Editing an antibody Fv against the GIY-YIG domain of UvrABC system protein C

The target was the GIY-YIG domain of Haloquadratum walsbyi UvrABC system protein C: AEPGVYQFLEDNTVRYVGKALELRDRVRSYADPRSERIRQMVARADDIDIALTETETQALLLEANLIKRHQPRYNV

The starting Fv, with its heavy (HC) and light (LC) chains each numbered sequentially, was: VH: QVQLVQSGAEVKKPGASVKVSCKAFGYTFTNHGIHWVRQAPGQGLEWVGWIGASGRTTRYAQKFQGRVTMTRDTSISTAYMELSRLRSDDTAVYYCARRSGKSDNSGLAYWGQGTMVTVSS VL: DIQMTQSPSSVSASVGDRVTIACQASQSISSYLNWYQQRPGKAPQLLIYKASSLQSGVPSRFSGSGSGTDFTLTINSLQPEDFATYYCQQGYSKLWTFGGGTKLEIK

A model of the two together, with the target as the first chain:
């Protein structure tokens, strides 16, 4: 298990934040985006930052904090 | 004021390579990617590719895959496009360009002056 | 690749005319369509982004419309400086493409 948080970046700006228990699998799944909104986010992104955590609960809290801090365009 | 200044005209023989530079002014270079667009004489615009702000991601139009390499040097705020195995139909003006940077505007708002590359025997 | 087809390839018009230029995508690009103006010997200039939004500094006589596959650029009350070549460009996919251009000539 690889709990953690990922951030898709466009032009050094955080555009989307997510968390996963299986980080590699979650990031890989964006090769086939589920919505038009996410497809556009992925198409524009030029980098991804990953932060591993010790637990899924830590990942959840970190994700919430990063969403609050950055107000990423593609998060709802 | 955002400004993109390109290297001077080049004359090359078929089979050679060319490396065009694009120096950025008036913005934080690492916050924006660079697109490259070319235009053969009397022809329309053709997207060549793009290098992202981080420099870790590139995307090239299919016809240029394997012949084009885009890089950037953040220490001198300069992007490069190198095109190899040149042939006469690569003769064109090559532009670098940058997106507006506004969140809902993906259009290329800033353009370099263009670099003429002539490929002839 | 998403192909962008412009029509007409050229158009002759007089100052004061209304001109409409069409651009068609080979598949839906939602509203991710930009328009550029290019004067001879000059770099292109962005006119319209996201199908219908005017770029800063562009006169209000320019307008864009459409979504999906069919888009138009309209120039109301054509001015002498508007005689140029116009390009559409899709920014929907990871690989961008331009239309073939429409040359607007003085009649």
């Amino acid at each position: 298990a690889e709990p953690g948080v990922y951030q898709f970046l466009e032009d050094n700006t955080v555009r989307y934040v997510g968390k996963a228990l299986e980080l590699r699998d979650r990031v890989r799944s964006y090769a086939d985006p589920r919505s038009e909104r996410i497809r556009q986010m992925v198409a524009r992104a030029d980098d991804i930052d990953i932060a591993l955590t010790e637990t899924e609960t830590q990942a959840l809290l970190l994700e919430a904090n990063l969403i609050k801090r950055h107000q990423p365009r593609y998060n709802v | 004021q955002v400004q993109l200044v390109q290297s001077g005209a080049e004359v090359k023989k078929p089979g050679a390579s060319v490396k065009v530079s694009c120096k950025a002014f008036g913005y934080t270079f690492t916050n924006h990617g660079i697109h490259w667009v070319r235009q053969a004489p009397g022809q329309g615009l053709e997207w060549v590719g793009w290098i992202g702000a981080s420099g870790r991601t590139t995307r090239y139009a299919q016809k240029f895959q394997g012949r084009v390499t885009m890089t950037r040097d953040t220490s001198i705020s300069t992007a490069y496009m190198e095109l190899s195995r040149l042939r006469s139909d690569d003769t064109a003006v090559y532009y670098c360009a940058r997106r507006s940077g506004k969140s809902d505007n993906s259009g290329l708002a800033y353009w370099g002056q263009g670099t003429m590359v002539t490929v002839s025997s | 690749d998403i192909q962008m087809t412009q029509s007409p390839s050229s158009v002759s018009a007089s100052v004061g005319d209304r001109v409409t230029i069409a651009c068609q995508a080979s598949q839906s690009i939602s509203s991710y369509l930009n328009w550029y103006q290019q004067r001879p010997g000059k770099a292109p200039q962005l006119l319209i982004y996201k199908a219908s939004s005017l770029q800063s500094g562009v006169p209000s006589r320019f307008s864009g419309s459409g979504s999906g596959t069919d888009f138009t650029l309209t120039i109301n009350s054509l001015q002498p400086e508007d005689f140029a070549t116009y390009y559409c460009q899709q920014g929907y996919s990871k690989l961008w493409t331009f239309g073939g251009g429409t040359k607007l000539e003085i009649k």

All structures and binding effects described here were computed from modelled interfaces, not measured.

Round 1. LC Y32N with LC K94I gave a large predicted loss. LC Tyr32 had rested against target Gln40, and LC Lys94 against target Ala43. The variant could not be placed reliably on the target, so the cause was unclear, and the starting design remained the parent.

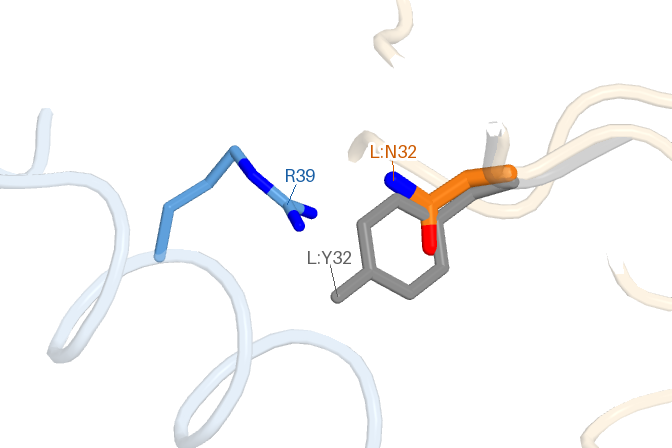
LC Y32N near target Arg39, with the parent overlaid on the new pose; old side chains are gray, new ones orange and target residues blue. Here and below, any dashes link polar atoms that lie close in one sampled model; the text follows the consensus of the predictions, so the two can differ.

Round 2. LC Y92D and LC S93Q improved predicted binding, and both were carried forward. LC Tyr92 had hydrogen-bonded to target Glu36 and Gln40. The aspartate instead formed a salt bridge and a backbone hydrogen bond with target Arg39, which plausibly outweighed its closeness to the negative Glu36. LC Gln93 only grazed target Arg39 and Ala43, though this round could not separate the edits.

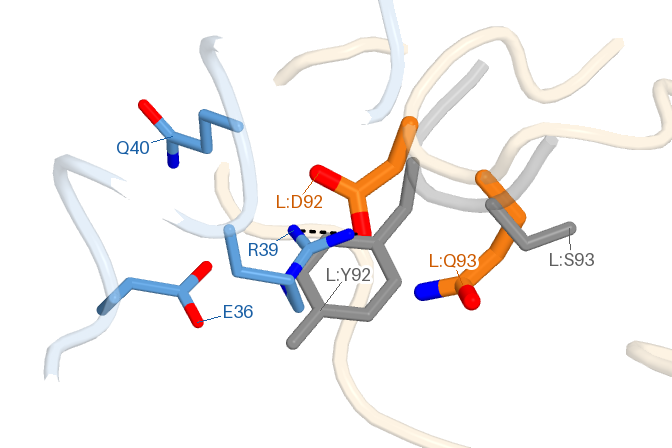
LC Y92D and S93Q with target Glu36, Arg39 and Gln40.

Round 3. HC R56S with LC Y32V left predicted binding essentially unchanged, and the parent was kept. HC Ser56 replaced a salt bridge to target Asp47 with hydrogen bonds to that residue and the target Asp46 backbone. LC Val32 lost the tyrosine's contact with target Gln40 and Arg44. The new hydrogen bonds may have offset these losses.

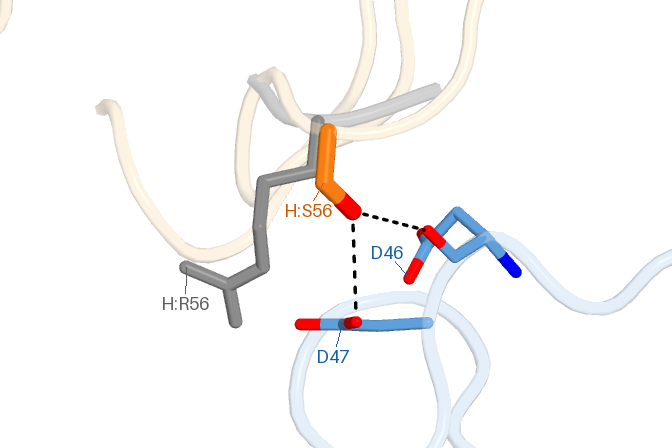
HC R56S with target Asp46 and Asp47.

Round 4. With HC G101A, LC G91Y and LC Q93S, the modelled interaction got weaker. None of the new residues engaged the target consistently, and the faint contacts of LC Gln93 disappeared. Hydrogen bonds to target Arg44 and Asp47 appeared elsewhere, so the contacts did not explain the loss.

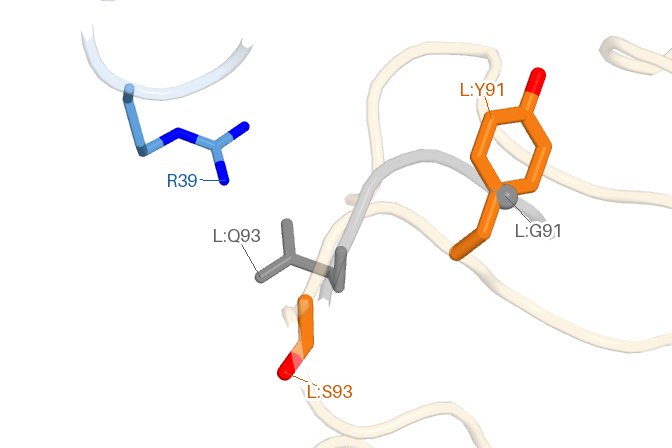
LC Q93S and G91Y near target Arg39.

Round 5. Combining HC N31D, LC D92Y and LC K94R sharply reduced predicted binding. HC Asp31 kept the hydrogen bond to target Asn12, and LC Arg94 traded packing for a hydrogen bond to the target Val42 backbone. Restoring LC Tyr92 removed the salt bridge to target Arg39, a likely cost, although some HC contacts with target Asp46 and Asp47 also vanished.

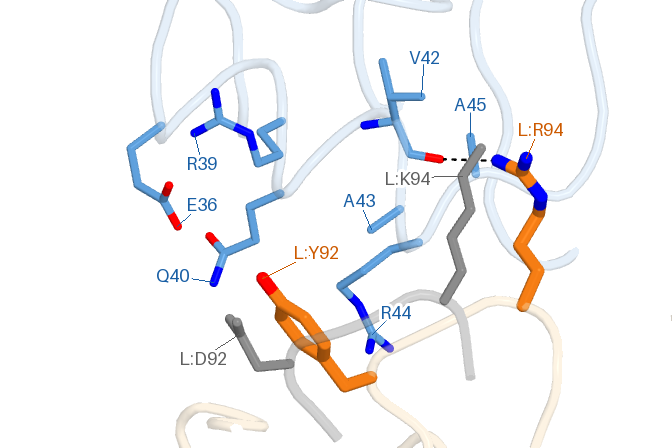
LC D92Y and K94R with target residues including Glu36, Arg39, Val42 and Ala43.

Round 6. The variant carrying HC N31T, T57H and R99N was predicted to bind far worse. In the parent, HC Asn31 hydrogen-bonded to target Asn12, HC Thr57 held the target Asp46 backbone, and HC Arg99 formed salt bridges with target Glu10 and Asp11. Removing that positive charge may have mattered, but the new complex was too uncertain to interpret.

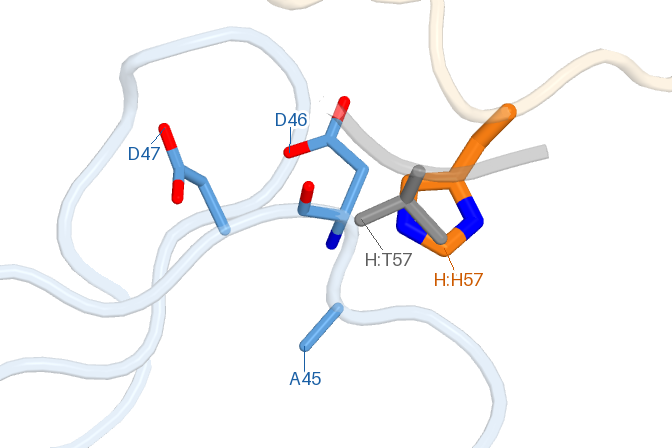
HC T57H with target Ala45, Asp46 and Asp47.

Round 7. HC G33K, LC S53N and LC K94I produced a predicted gain, and all three entered the parent. Where HC Gly33 had only brushed target Asp11, lysine made a salt bridge and a backbone hydrogen bond to it and lay against target Asp46. LC Asn53 made no lasting contact, while LC Ile94 touched target Ala43 but no longer Val42. A positive charge among acidic residues was the likeliest benefit, though it was not tested alone.

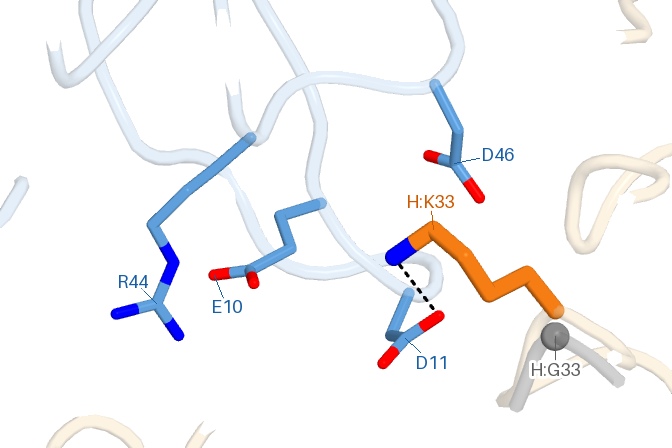
HC G33K with target Glu10, Asp11, Arg44 and Asp46.

Round 8. After HC W50R, R56K and R99K, the modelled interaction got much weaker. HC Trp50 had leaned on target Asp46, HC Arg56 had paired with target Asp47 and Asp49, and HC Arg99 with target Glu10 and Asp11. Lysine keeps arginine's charge but lacks the broad guanidinium group that can span neighbouring carboxylates. Without a dependable model of the variant, that explanation remained a guess.

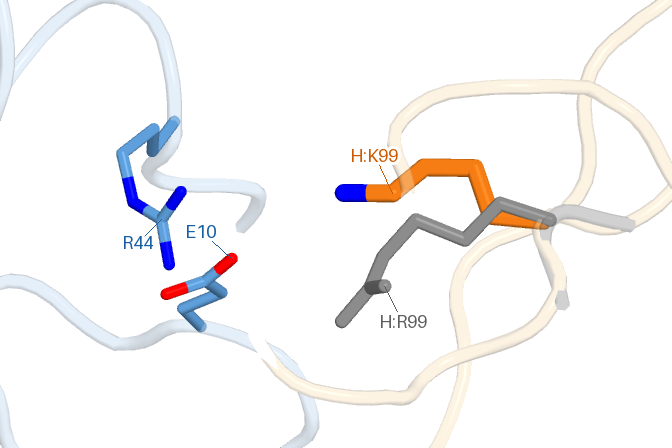
HC R99K near target Glu10 and Arg44, with the parent overlaid on the new pose.

Round 9. LC Y32T alone slightly improved predicted binding and was retained. Threonine gave up the tyrosine's hydrogen bond and packing with target Gln40 and made no stable contact of its own. However, LC Lys50 no longer sat close to target Arg73, so reduced charge repulsion may have helped indirectly.

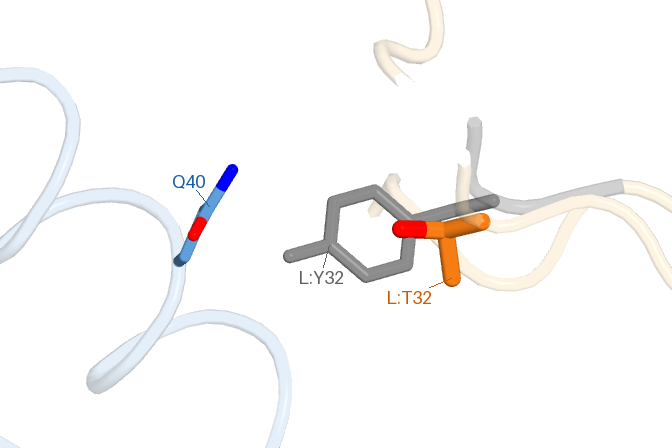
LC Y32T with target Gln40.

Round 10. HC K33N with HC R59W brought a large predicted loss. HC Asn33 contacted target Asp46 but lacked the salt bridge to target Asp11. The Fv adopted a different pose, with HC Trp59 against target Val27, Arg28 and Ile48, whereas the parent's arginine had no consistent partner. Either the lost charge or the added bulk could have caused the shift.

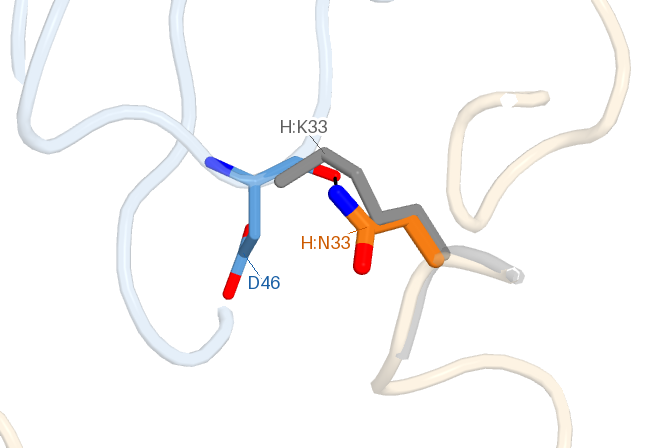
HC K33N near target Asp46, with the parent overlaid on the new pose.

Round 11. With HC S103I, HC D104N and LC Q93S, the Fv was predicted to bind about as well as the parent, which stayed in place. HC Ile103 exchanged hydrogen bonds to target Arg15 and Arg73 for packing against them, and HC Asn104 hydrogen-bonded to that same Arg73. LC Ser93 only skimmed target Ala43. These exchanges appeared to balance out.

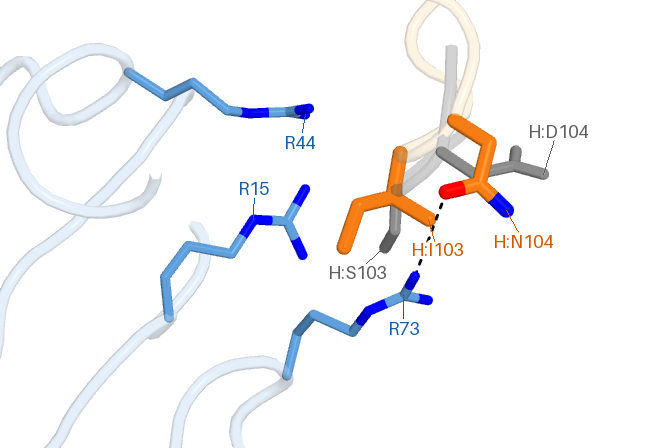
HC S103I and D104N with target Arg15, Arg44 and Arg73.

Round 12. LC I94L gave a slight predicted gain and joined the parent. Leucine, like isoleucine, sat against the methyl group of target Ala43. Meanwhile, HC Arg59 regained hydrogen bonds to the backbone of target Ala43 and Ala45, suggesting that the different branching better accommodated this arginine.

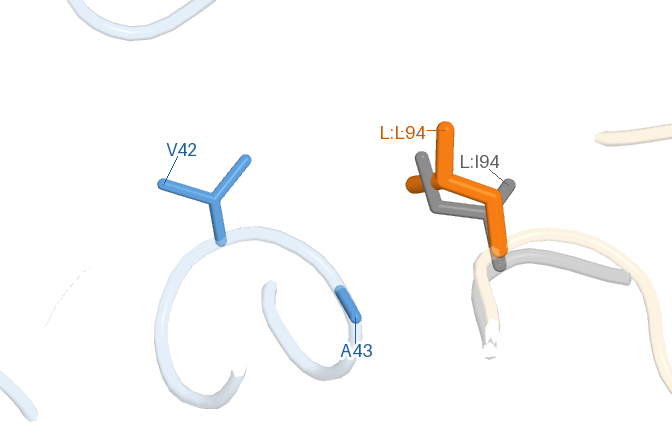
LC I94L with target Val42 and Ala43.

Round 13. LC Q93S, now on its own, left predicted binding about the same and was not adopted. Serine made the same marginal contacts with target Arg39 and Ala43 as glutamine. This suggested that LC Asp92 had supplied the gain in round 2, and that the glycine replacements had been the liability in round 4.

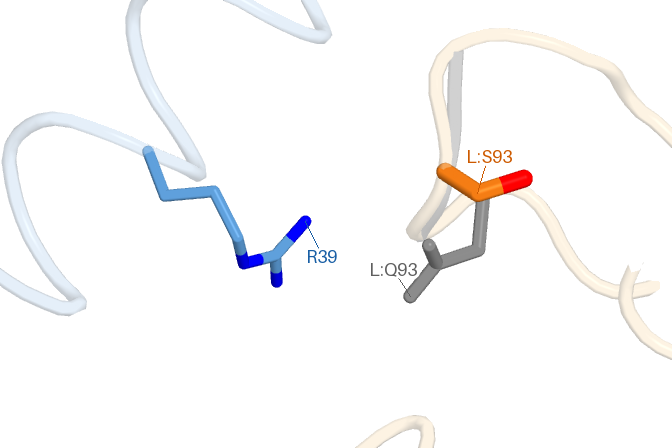
LC Q93S near target Arg39.

Round 14. HC N31D, G52S and R99I yielded a design expected to be a much weaker binder. HC Asp31 still bonded to target Asn12, and HC Ser52 pressed against target Asp46, while HC Ala53 and Thr57 lost contacts there. Uncharged HC Ile99 could not form salt bridges with target Glu10 and Asp11, probably an important part of the loss.

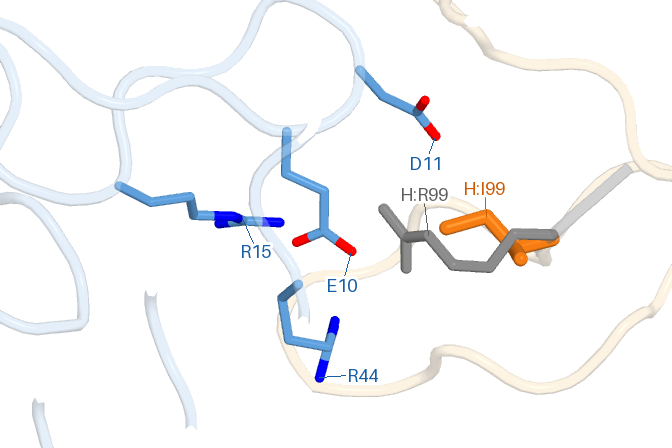
HC R99I with target Glu10, Asp11, Arg15 and Arg44.

Round 15. The single edit HC R56H reduced predicted binding. Arginine had formed salt bridges with target Asp47 and Asp49, but the shorter, mostly neutral histidine scarcely reached Asp47. Serine may have been tolerated in round 3 because it supplied replacement hydrogen bonds, although it came with another edit and an earlier parent.

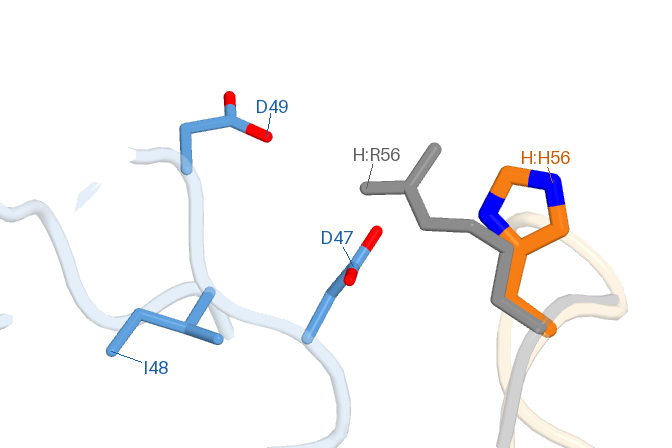
HC R56H with target Asp47, Ile48 and Asp49.

Round 16. HC A53N, HC R99Y and LC Q93H together greatly reduced predicted binding. HC Ala53 had fitted against target Asp11 and made a backbone hydrogen bond with target Asp46, while LC Gln93 had been peripheral. The charge of HC Arg99 was again removed, but no trustworthy pose emerged to show which change mattered.

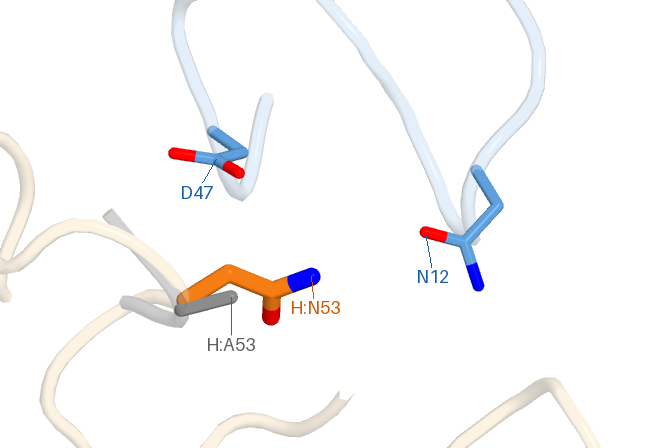
HC A53N near target Asn12 and Asp47, with the parent overlaid on the new pose.

Round 17. HC W50H left the modelled interaction roughly as strong as before, and the parent was kept. The smaller ring hardly met target Asp46, but HC Lys33 gained a salt bridge to that residue, perhaps compensating for this and other lost contacts.

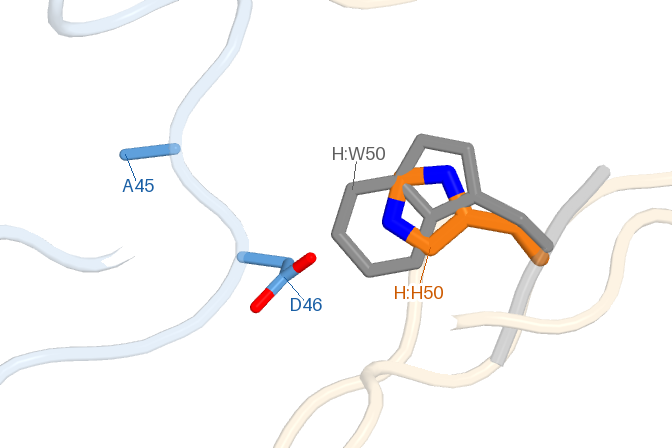
HC W50H with target Ala45 and Asp46.

The best design came from round 12 and carried HC G33K with LC Y32T, S53N, Y92D, S93Q and K94L. Its interface was modelled with confidence, and it was predicted to bind far better than the starting Fv.

Its sequence was: VH: QVQLVQSGAEVKKPGASVKVSCKAFGYTFTNHKIHWVRQAPGQGLEWVGWIGASGRTTRYAQKFQGRVTMTRDTSISTAYMELSRLRSDDTAVYYCARRSGKSDNSGLAYWGQGTMVTVSS VL: DIQMTQSPSSVSASVGDRVTIACQASQSISSTLNWYQQRPGKAPQLLIYKASNLQSGVPSRFSGSGSGTDFTLTINSLQPEDFATYYCQQGDQLLWTFGGGTKLEIK

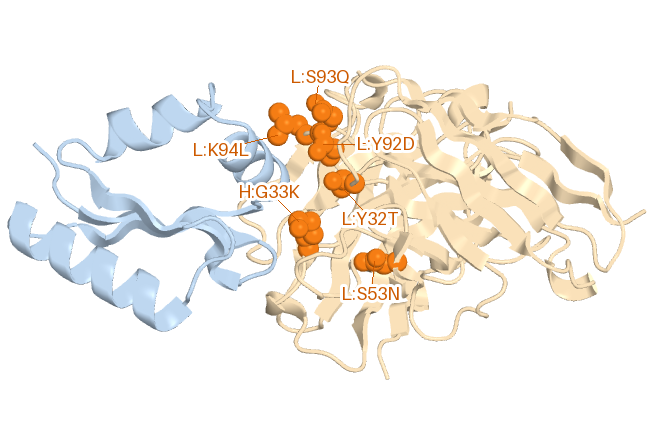
The final complex, with the target pale blue, the binder pale orange and side chains that differ from the start as orange spheres.

Against this target, the predictions favored matching charges patch by patch. Long, positive side chains suited the acidic residues: HC Lys33 at target Asp11, HC Arg99 at target Glu10 and Asp11, and HC Arg56 at target Asp47 and Asp49. Along the target helix, they favored an acidic LC Asp92 facing Arg39 and an aliphatic LC Leu94 against Ala43. Threonine was slightly preferred to tyrosine at LC position 32, while LC position 93 tolerated serine and HC position 50 histidine.

The predictions argued against histidine at HC position 56 and, less directly, against replacing HC Arg99, HC Lys33 or LC Asp92. Every variant that gave up one of these three showed a large predicted loss, though always alongside other edits.